# Reading a nanobody interface with a ribonuclease P protein

The target is the protein component of ribonuclease P from a gammaproteobacterium: MVAEWSFPRTRKLRKPDEFGRVYRDNQHRVRGQYFTVLAFSRFREVDNNCAGDTIRQSIGVTRLGVVVSKKVSKLAVQRNRIKRLIRESFRHQDFLPKGVDFVVIAKPKASQASNEQLVKELTDLWKKVHRRCATYSSP

The starting binder is a nanobody (VHH): EVQLVESGGGLVQTGDSLRLSCAASGSTSDIGMMAWFRQAPGKQRELVARVNIQENITYADFAKVRFTISRDTAKQTVYLQMSSLRPEDTAVYYCAVEQYFRHYWGQGTQVTVSS

In silico complex, binder last:
């Protein structure tokens, strides 16, 4: 059973400069055969008097940008299939860090892959991102 | 945990240069981003410059010409070279680092630029 989840506007990267920031300044990159996941963690500090390009945005909200270009497929139905799979995989992540802008970029090989192959890799990539957020522990 | 030690602040005159440094210590593996922020009295804290692990640099518009950020990964130290200082650069300057989506801040170092 899969619940139908909305993907509200506040959870999306929309502006070119938001994508550009993640492309230039990401702190973390996880790559697979079909996708690359980039992560830009916005510096979080005292929320009261923060200004500038990193702090006035939706503090604490993790957002997703999806890139499936025509180089992946010229068929819109195929690009939309891949976009949907990316968004669904993101919605199923319970423990992604807050205040992060993620960009998921599809590679050309993704167009030839089955839904099962794409979902498996996306799940693996999100797990790799979680592993990089390993729980703090004292010896 | 990452601990940050800032140095290099002080009182200078308009036109002077100043070099800030910030050394990261403790559990410093996999630091992904180092940055300088500043906060002037009555103003909100704002980015000055940041540098990621791939050495890609972003400057605030006011800093692009007069300030240079650099990173020494072996020493886990970030620097801010400030040139042609002006009274409006007066602020507390904060070092910040990102490590696996956690953020650490220094105590801040005061920079005061007199006429």
């Amino acid at each position: 059973m899969v619940a139908e989840w909305s993907f509200p506007r506040t959870r999306k990267l929309r502006k070119p400069d938001e994508f550009g920031r993640v492309y230039r300044d990401n702190q973390h990159r996880v790559r697979g055969q079909y996708f690359t996941v980039l992560a830009f963690s916005r510096f979080r500090e005292v929320d009261n008097n923060c200004a500038g390009d990193t702090i006035r945005q939706s503090i604490g909200v993790t957002r997703l940008g999806v890139v499936v270009s025509k180089k992946v497929s010229k068929l819109a139905v195929q690009r939309n299939r891949i976009k949907r799979l990316i968004r669904e995989s993101f919605r199923h992540q319970d423990f992604l860090p807050k205040g992060v802008d993620f960009v998921v970029i599809a590679k050309p090989k993704a167009s030839q892959a089955s839904n099962e192959q794409l979902v498996k890799e996306l799940t693996d990539l999100w797990k790799k991102v979680h592993r990089r957020c390993a729980t703090y522990s004292s010896p | 945990e990452v601990q940050l030690v800032e140095s290099g602040g002080g009182l200078v005159q308009t036109g002077d240069s100043l070099r800030l440094s910030c050394a990261a210590s403790g559990s410093t593996s996999d630091i992904g981003m180092m940055a300088w922020f500043r906060q002037a009295p009555g103003k909100q804290r704002e980015l000055v410059a940041r540098v990621n692990i791939q050495e890609n640099i972003t400057y605030a518009d006011f800093a692009k010409v007069r300030f240079t950020i650099s990173r020494d990964t072996a020493k886990q130290t970030v620097y801010l070279q400030m040139s042609s200082l002006r009274p409006e650069d007066t602020a507390v300057y904060y070092c910040a680092v990102e490590q696996y989506f956690r953020h650490y801040w220094g105590q801040g170092t005061q920079v005061t630029v007199s006429s």

The site on the target spans helical residues around Arg24 and Cys133, strands carrying His28 and Phe40, and a loop containing Phe43. Residues are numbered sequentially along each chain, not by an antibody scheme. All structures and binding outcomes here are computational estimates, and none has been measured. Each design makes one substitution in the running best, which begins as the starting binder.

## 1. Thr58 to Val

Problem: True or false: relative to the running best, Thr58 to Val in CDR2 is predicted to favor binding.

Solution: False; it is predicted to disfavor binding. Thr58 hydrogen-bonds to the target's Asp25, which valine only grazes. The two side chains are similar in shape, so the missing hydroxyl is the likely cost. The binder's Arg50 also moves away from the like-charged target Arg21, evidently without compensating. Thr58 stays.

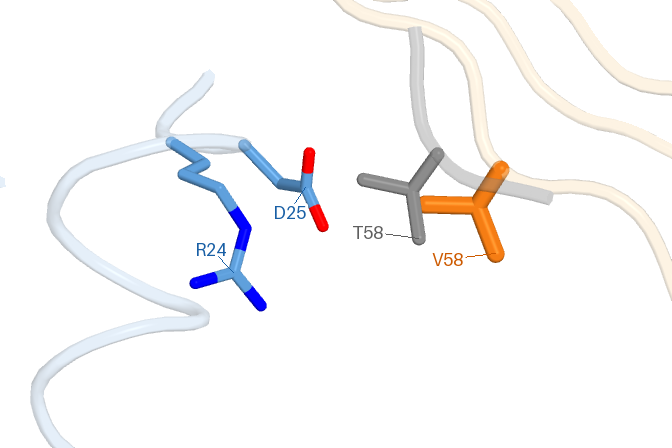
Thr58 to Val near Arg24 and Asp25, with the old side chain gray, the new one orange and target residues blue. In every panel, a dashed line is a polar contact in that particular model; the text counts only contacts that most of the models share.

## 2. Glu98 to Asn

Problem: Should the Glu98 to Asn variant, altered in CDR3, be expected to bind worse than the running best?

Solution: Yes, far worse in the prediction. Glu98 hydrogen-bonds to the target's His28 and packs against that residue, Gln27, Ser41 and Phe43. The variant has no reliable pose, but shorter, neutral asparagine may lack the reach or charge this spot needs.

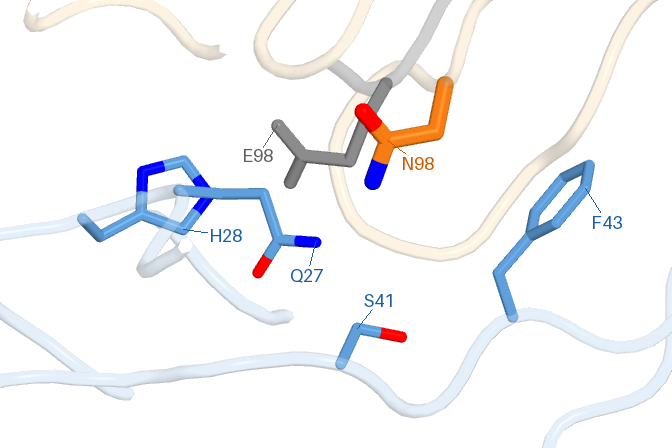
Glu98 to Asn, with target Gln27, His28, Ser41 and Phe43.

## 3. Arg102 to Ser

Problem: Does Arg102 to Ser in CDR3 give tighter or looser predicted binding than the running best?

Solution: Much looser in the model. Arg102 only brushes the target's Tyr136, yet the serine variant cannot be placed with confidence. The contacts do not explain so large a loss.

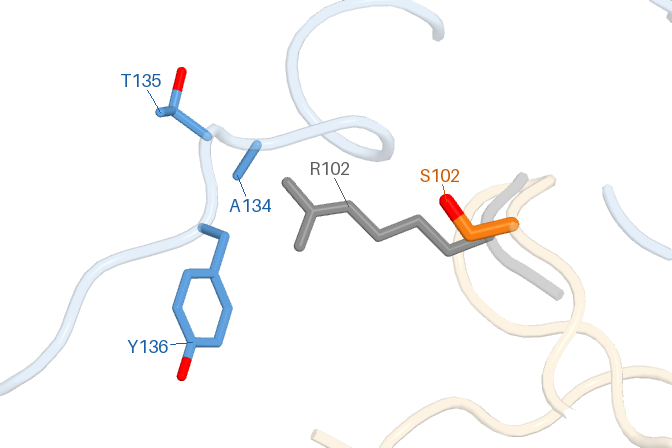
Arg102 to Ser, laid onto the earlier pose, with target Ala134, Thr135 and Tyr136.

## 4. His103 to Ile

Problem: Would His103 to Ile in CDR3 leave the binder's predicted binding any different from the running best's?

Solution: Yes, it is computed to be far weaker. His103 hydrogen-bonds to the target's Ser41 and the backbone of Arg42, and packs on Arg42 and Phe43. Isoleucine's side chain cannot form hydrogen bonds, which may be why no convincing pose emerges.

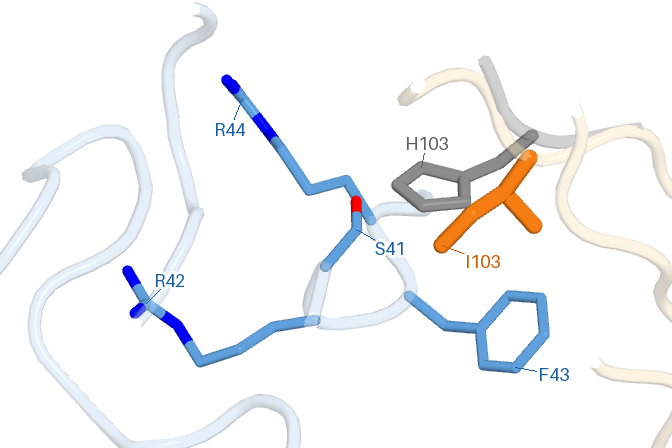
His103 to Ile, laid onto the earlier pose, with target Ser41, Arg42, Phe43 and Arg44.

## 5. Gln54 to Phe

Problem: True or false: relative to the running best, Gln54 to Phe in CDR2 is predicted to favor binding.

Solution: False; modelled binding weakens. Gln54 makes only glancing contact with the target's Asn26 and Arg29. A wholly nonpolar ring may suit these polar neighbors poorly, though the variant's pose is too uncertain to tell.

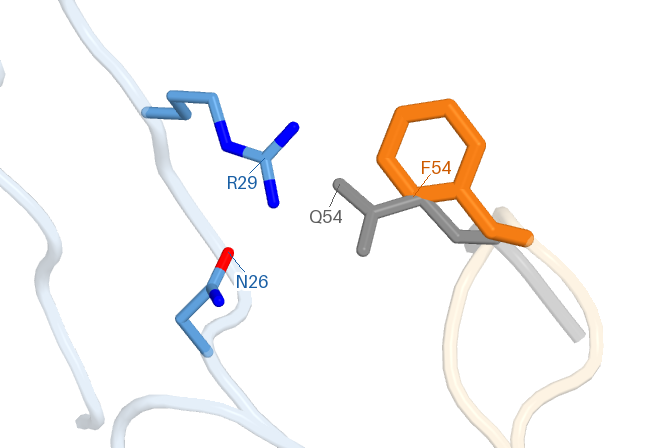
Gln54 to Phe, laid onto the earlier pose, with target Asn26 and Arg29.

## 6. Gln54 to Asn

Problem: Should the Gln54 to Asn variant be expected to bind worse than the running best?

Solution: Yes, predicted binding is far worse, with no dependable pose. Asparagine keeps the amide but is one carbon shorter, so it may fall short of the target's Asn26 and Arg29. Losing such faint contacts hardly accounts for the size of the drop.

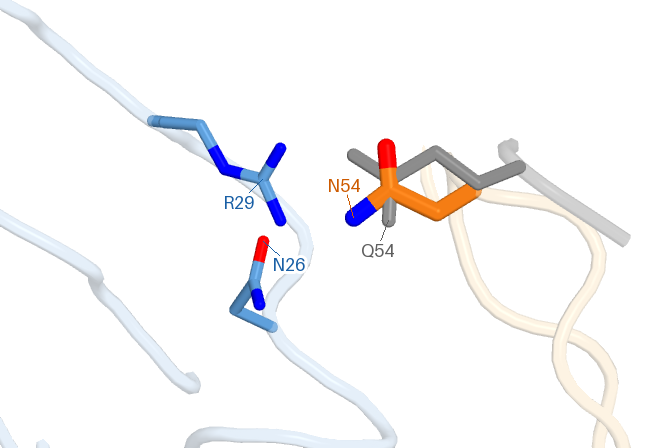
Gln54 to Asn, laid onto the earlier pose, with target Asn26 and Arg29.

## 7. Asn52 to Trp

Problem: Is the Asn52 to Trp variant, altered in CDR2, predicted to bind more tightly or more loosely than the running best?

Solution: Much more loosely, by prediction. Asn52 hydrogen-bonds to the target's backbone at Arg24 and Asn26 while resting on Asp25. Tryptophan probably crowds this spot and cannot reproduce both bonds, and the model finds no secure placement.

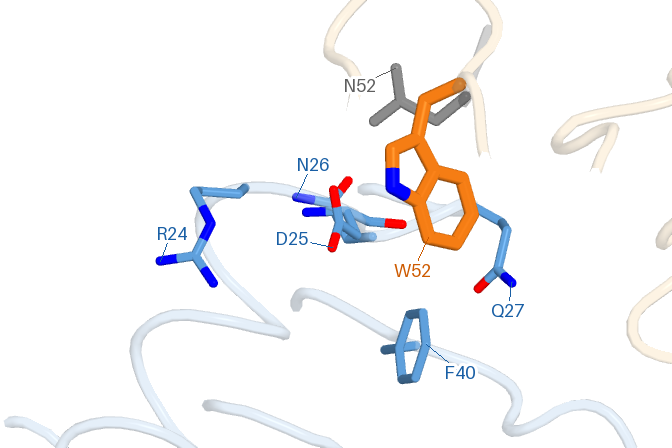
Asn52 to Trp, laid onto the earlier pose, with target Arg24, Asp25, Asn26, Gln27 and Phe40.

## 8. His103 to Ser

Problem: Would His103 to Ser change predicted binding relative to the running best?

Solution: Yes, computed binding is far weaker and the pose unreliable. Serine can hydrogen-bond, but is probably too small to span the target's Ser41, Arg42 and Phe43. Taken with the isoleucine result, this suggests that histidine supplies both polarity and a ring for packing.

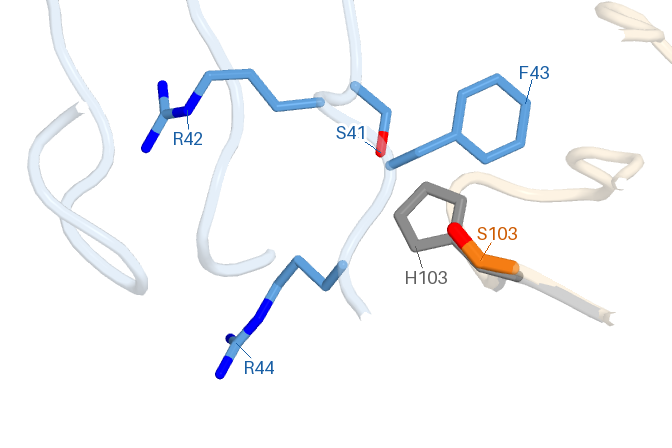
His103 to Ser, laid onto the earlier pose, with target Ser41, Arg42, Phe43 and Arg44.

## 9. Gln54 to Leu

Problem: True or false: relative to the running best, Gln54 to Leu is predicted to favor binding.

Solution: False; it is predicted to disfavor binding strongly, and no trustworthy pose results. Like phenylalanine, leucine offers no polar group to the target's Asn26 and Arg29. Since asparagine also fares badly, the position may need length and polarity together.

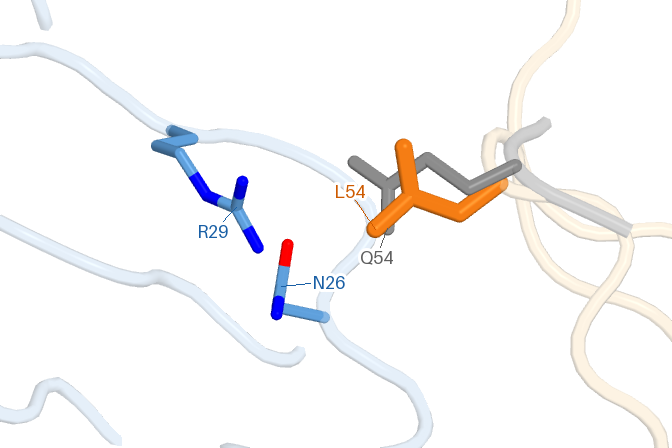
Gln54 to Leu, laid onto the earlier pose, with target Asn26 and Arg29.

## 10. Ile53 to Val

Problem: Should the Ile53 to Val variant, altered in CDR2, be expected to bind worse than the running best?

Solution: No, it is predicted to bind about the same. Both side chains just skim the target's Gln27, so removing one carbon seems to matter little. The starting binder remains the running best.

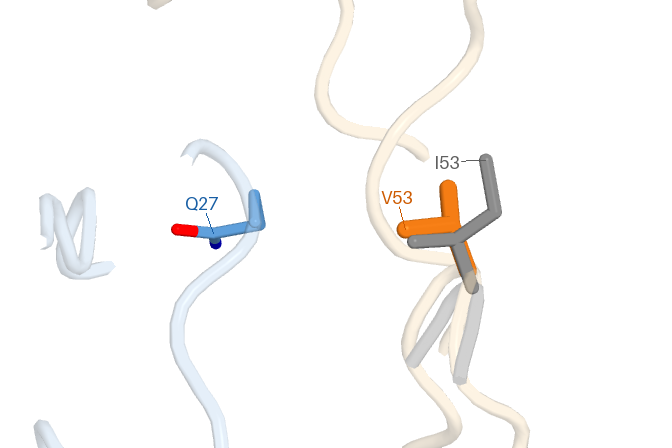
Ile53 to Val, with target Gln27.

## 11. Glu98 to Ser

Problem: Does Glu98 to Ser give tighter or looser predicted binding than the running best?

Solution: Far looser in the model, which cannot settle on a pose. Serine is unlikely to preserve glutamate's bond to the target's His28 or its surrounding packing. Both replacements tried here are shorter and neutral, so length and charge cannot be separated.

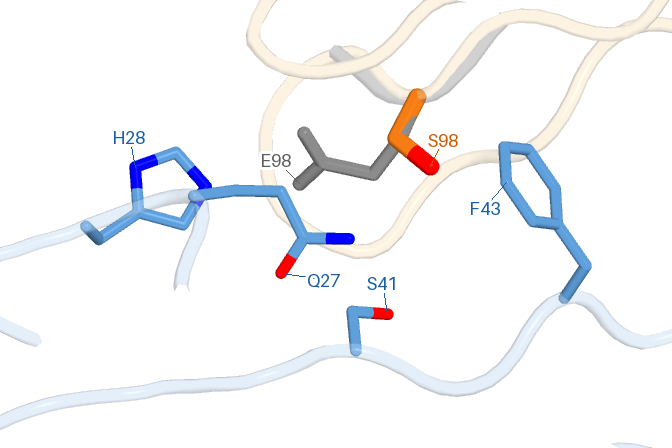
Glu98 to Ser, laid onto the earlier pose, with target Gln27, His28, Ser41 and Phe43.

## 12. Phe101 to Trp

Problem: Would Phe101 to Trp in CDR3 alter predicted binding relative to the running best?

Solution: Yes, it is predicted to weaken greatly. Phe101 sits in a largely hydrophobic pocket formed by the target's His28, Ala39, Pro97, Val100, Val129 and Cys133. The variant's placement is doubtful, plausibly because the larger indole does not fit.

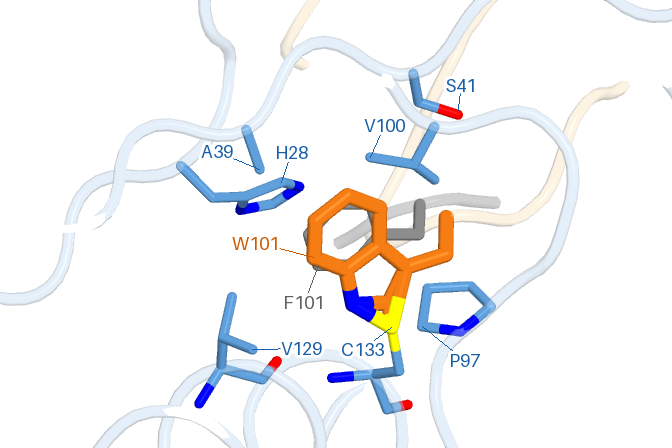
Phe101 to Trp, with target His28, Ala39, Ser41, Pro97, Val100, Val129 and Cys133.

## 13. Gln54 to Tyr

Problem: True or false: relative to the running best, Gln54 to Tyr is predicted to favor binding.

Solution: True; modelled binding improves. Where glutamine scarcely meets the target's Asn26 and Arg29, tyrosine packs against Arg29. Aromatic rings pair well with arginine, but phenylalanine's decline suggests that the hydroxyl matters too. A long side chain with a polar tip fits all the results at this position. This design becomes the running best.

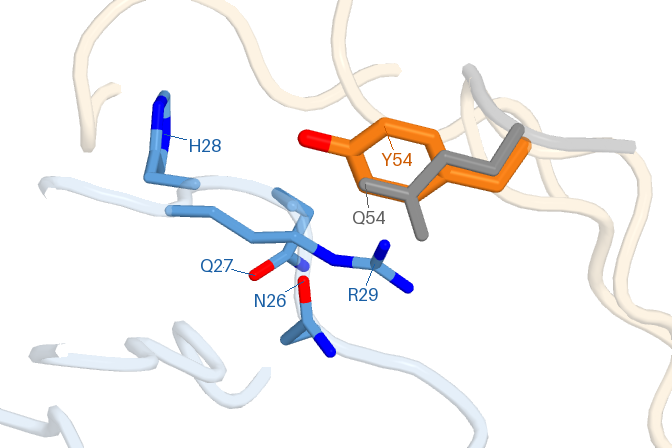
Gln54 to Tyr, with target Asn26, Gln27, His28 and Arg29.

## 14. Thr58 to Ser

Problem: Should Thr58 to Ser be expected to bind worse than the running best, which now carries Tyr54?

Solution: No, it is predicted to bind better. In this background Thr58 hydrogen-bonds to the target's Arg24 and Asp25. Serine keeps only the Asp25 bond, but the backbone of the binder's Ile57 gains one to Arg24. The binder's Arg50 also leaves the like-charged Arg24, while His103 loses its packing on target Arg42. Dropping the methyl while keeping the hydroxyl may let CDR2 settle more favorably. Ser58 joins Tyr54 in the running best.

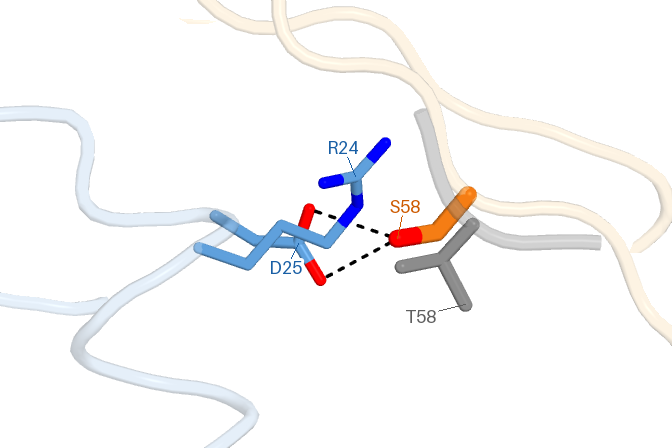
Thr58 to Ser, with target Arg24 and Asp25.

## 15. Ser58 to Pro

Problem: Is the Ser58 to Pro variant predicted to bind more tightly or more loosely than the running best?

Solution: Much more loosely in the computation, with no credible pose. Like valine, proline lacks the hydroxyl that bonds to the target's Asp25, and its ring may also distort the binder's backbone. Ser58 stays.

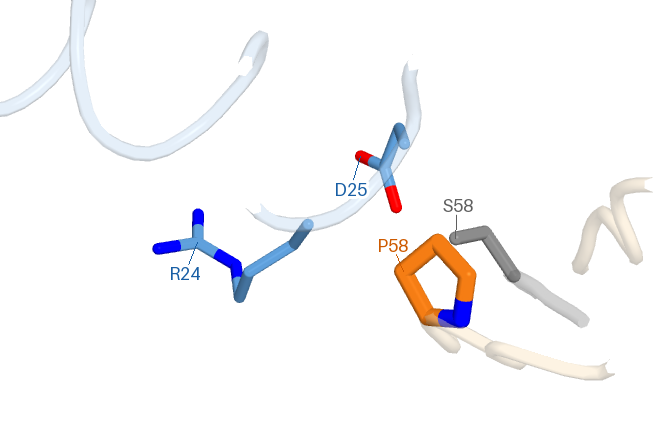
Ser58 to Pro, with target Arg24 and Asp25.

## What the predictions favor

The best design carries Gln54 to Tyr and Thr58 to Ser: EVQLVESGGGLVQTGDSLRLSCAASGSTSDIGMMAWFRQAPGKQRELVARVNIYENISYADFAKVRFTISRDTAKQTVYLQMSSLRPEDTAVYYCAVEQYFRHYWGQGTQVTVSS

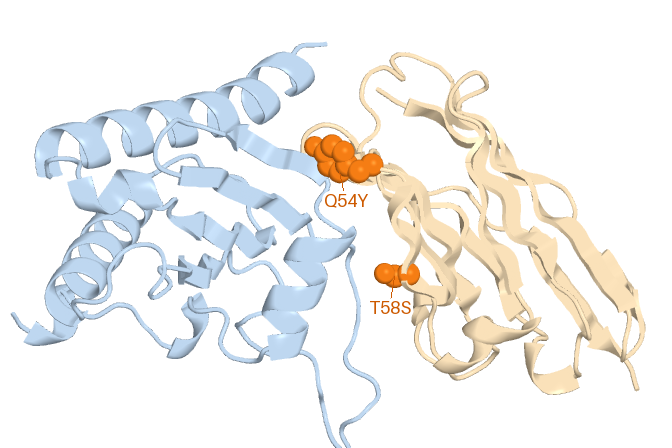
The final complex, with the target pale blue, the binder pale orange and the side chains that differ from the start as orange spheres.

This design has a confidently modelled interface and is predicted to bind far better than the start.

In CDR2, the predictions favor polar groups facing the target's Arg24 to Arg29 stretch. Target Asp25 takes a salt bridge from Arg50 and a hydrogen bond from position 58, where serine does best. Compact Asn52 bonds to the target's backbone. Position 54 favors tyrosine, which in the best design both packs on Arg29 and hydrogen-bonds to its backbone. Position 53 accepts isoleucine or valine.

In CDR3, they favor Phe101 in the hydrophobic pocket, Glu98 against target His28 and His103 against target Ser41, and they retain Arg102 for reasons the contacts leave unclear. The binder's Met33, Phe37 and Trp105 help surround target Phe43, and Tyr100 and Tyr104 meet target Tyr136, though none of these is tested by substitution.

The predictions argue against tryptophan at 52 or 101, short neutral side chains at 98 or 102, isoleucine or serine at 103, short or wholly nonpolar side chains at 54, and losing the hydroxyl at 58.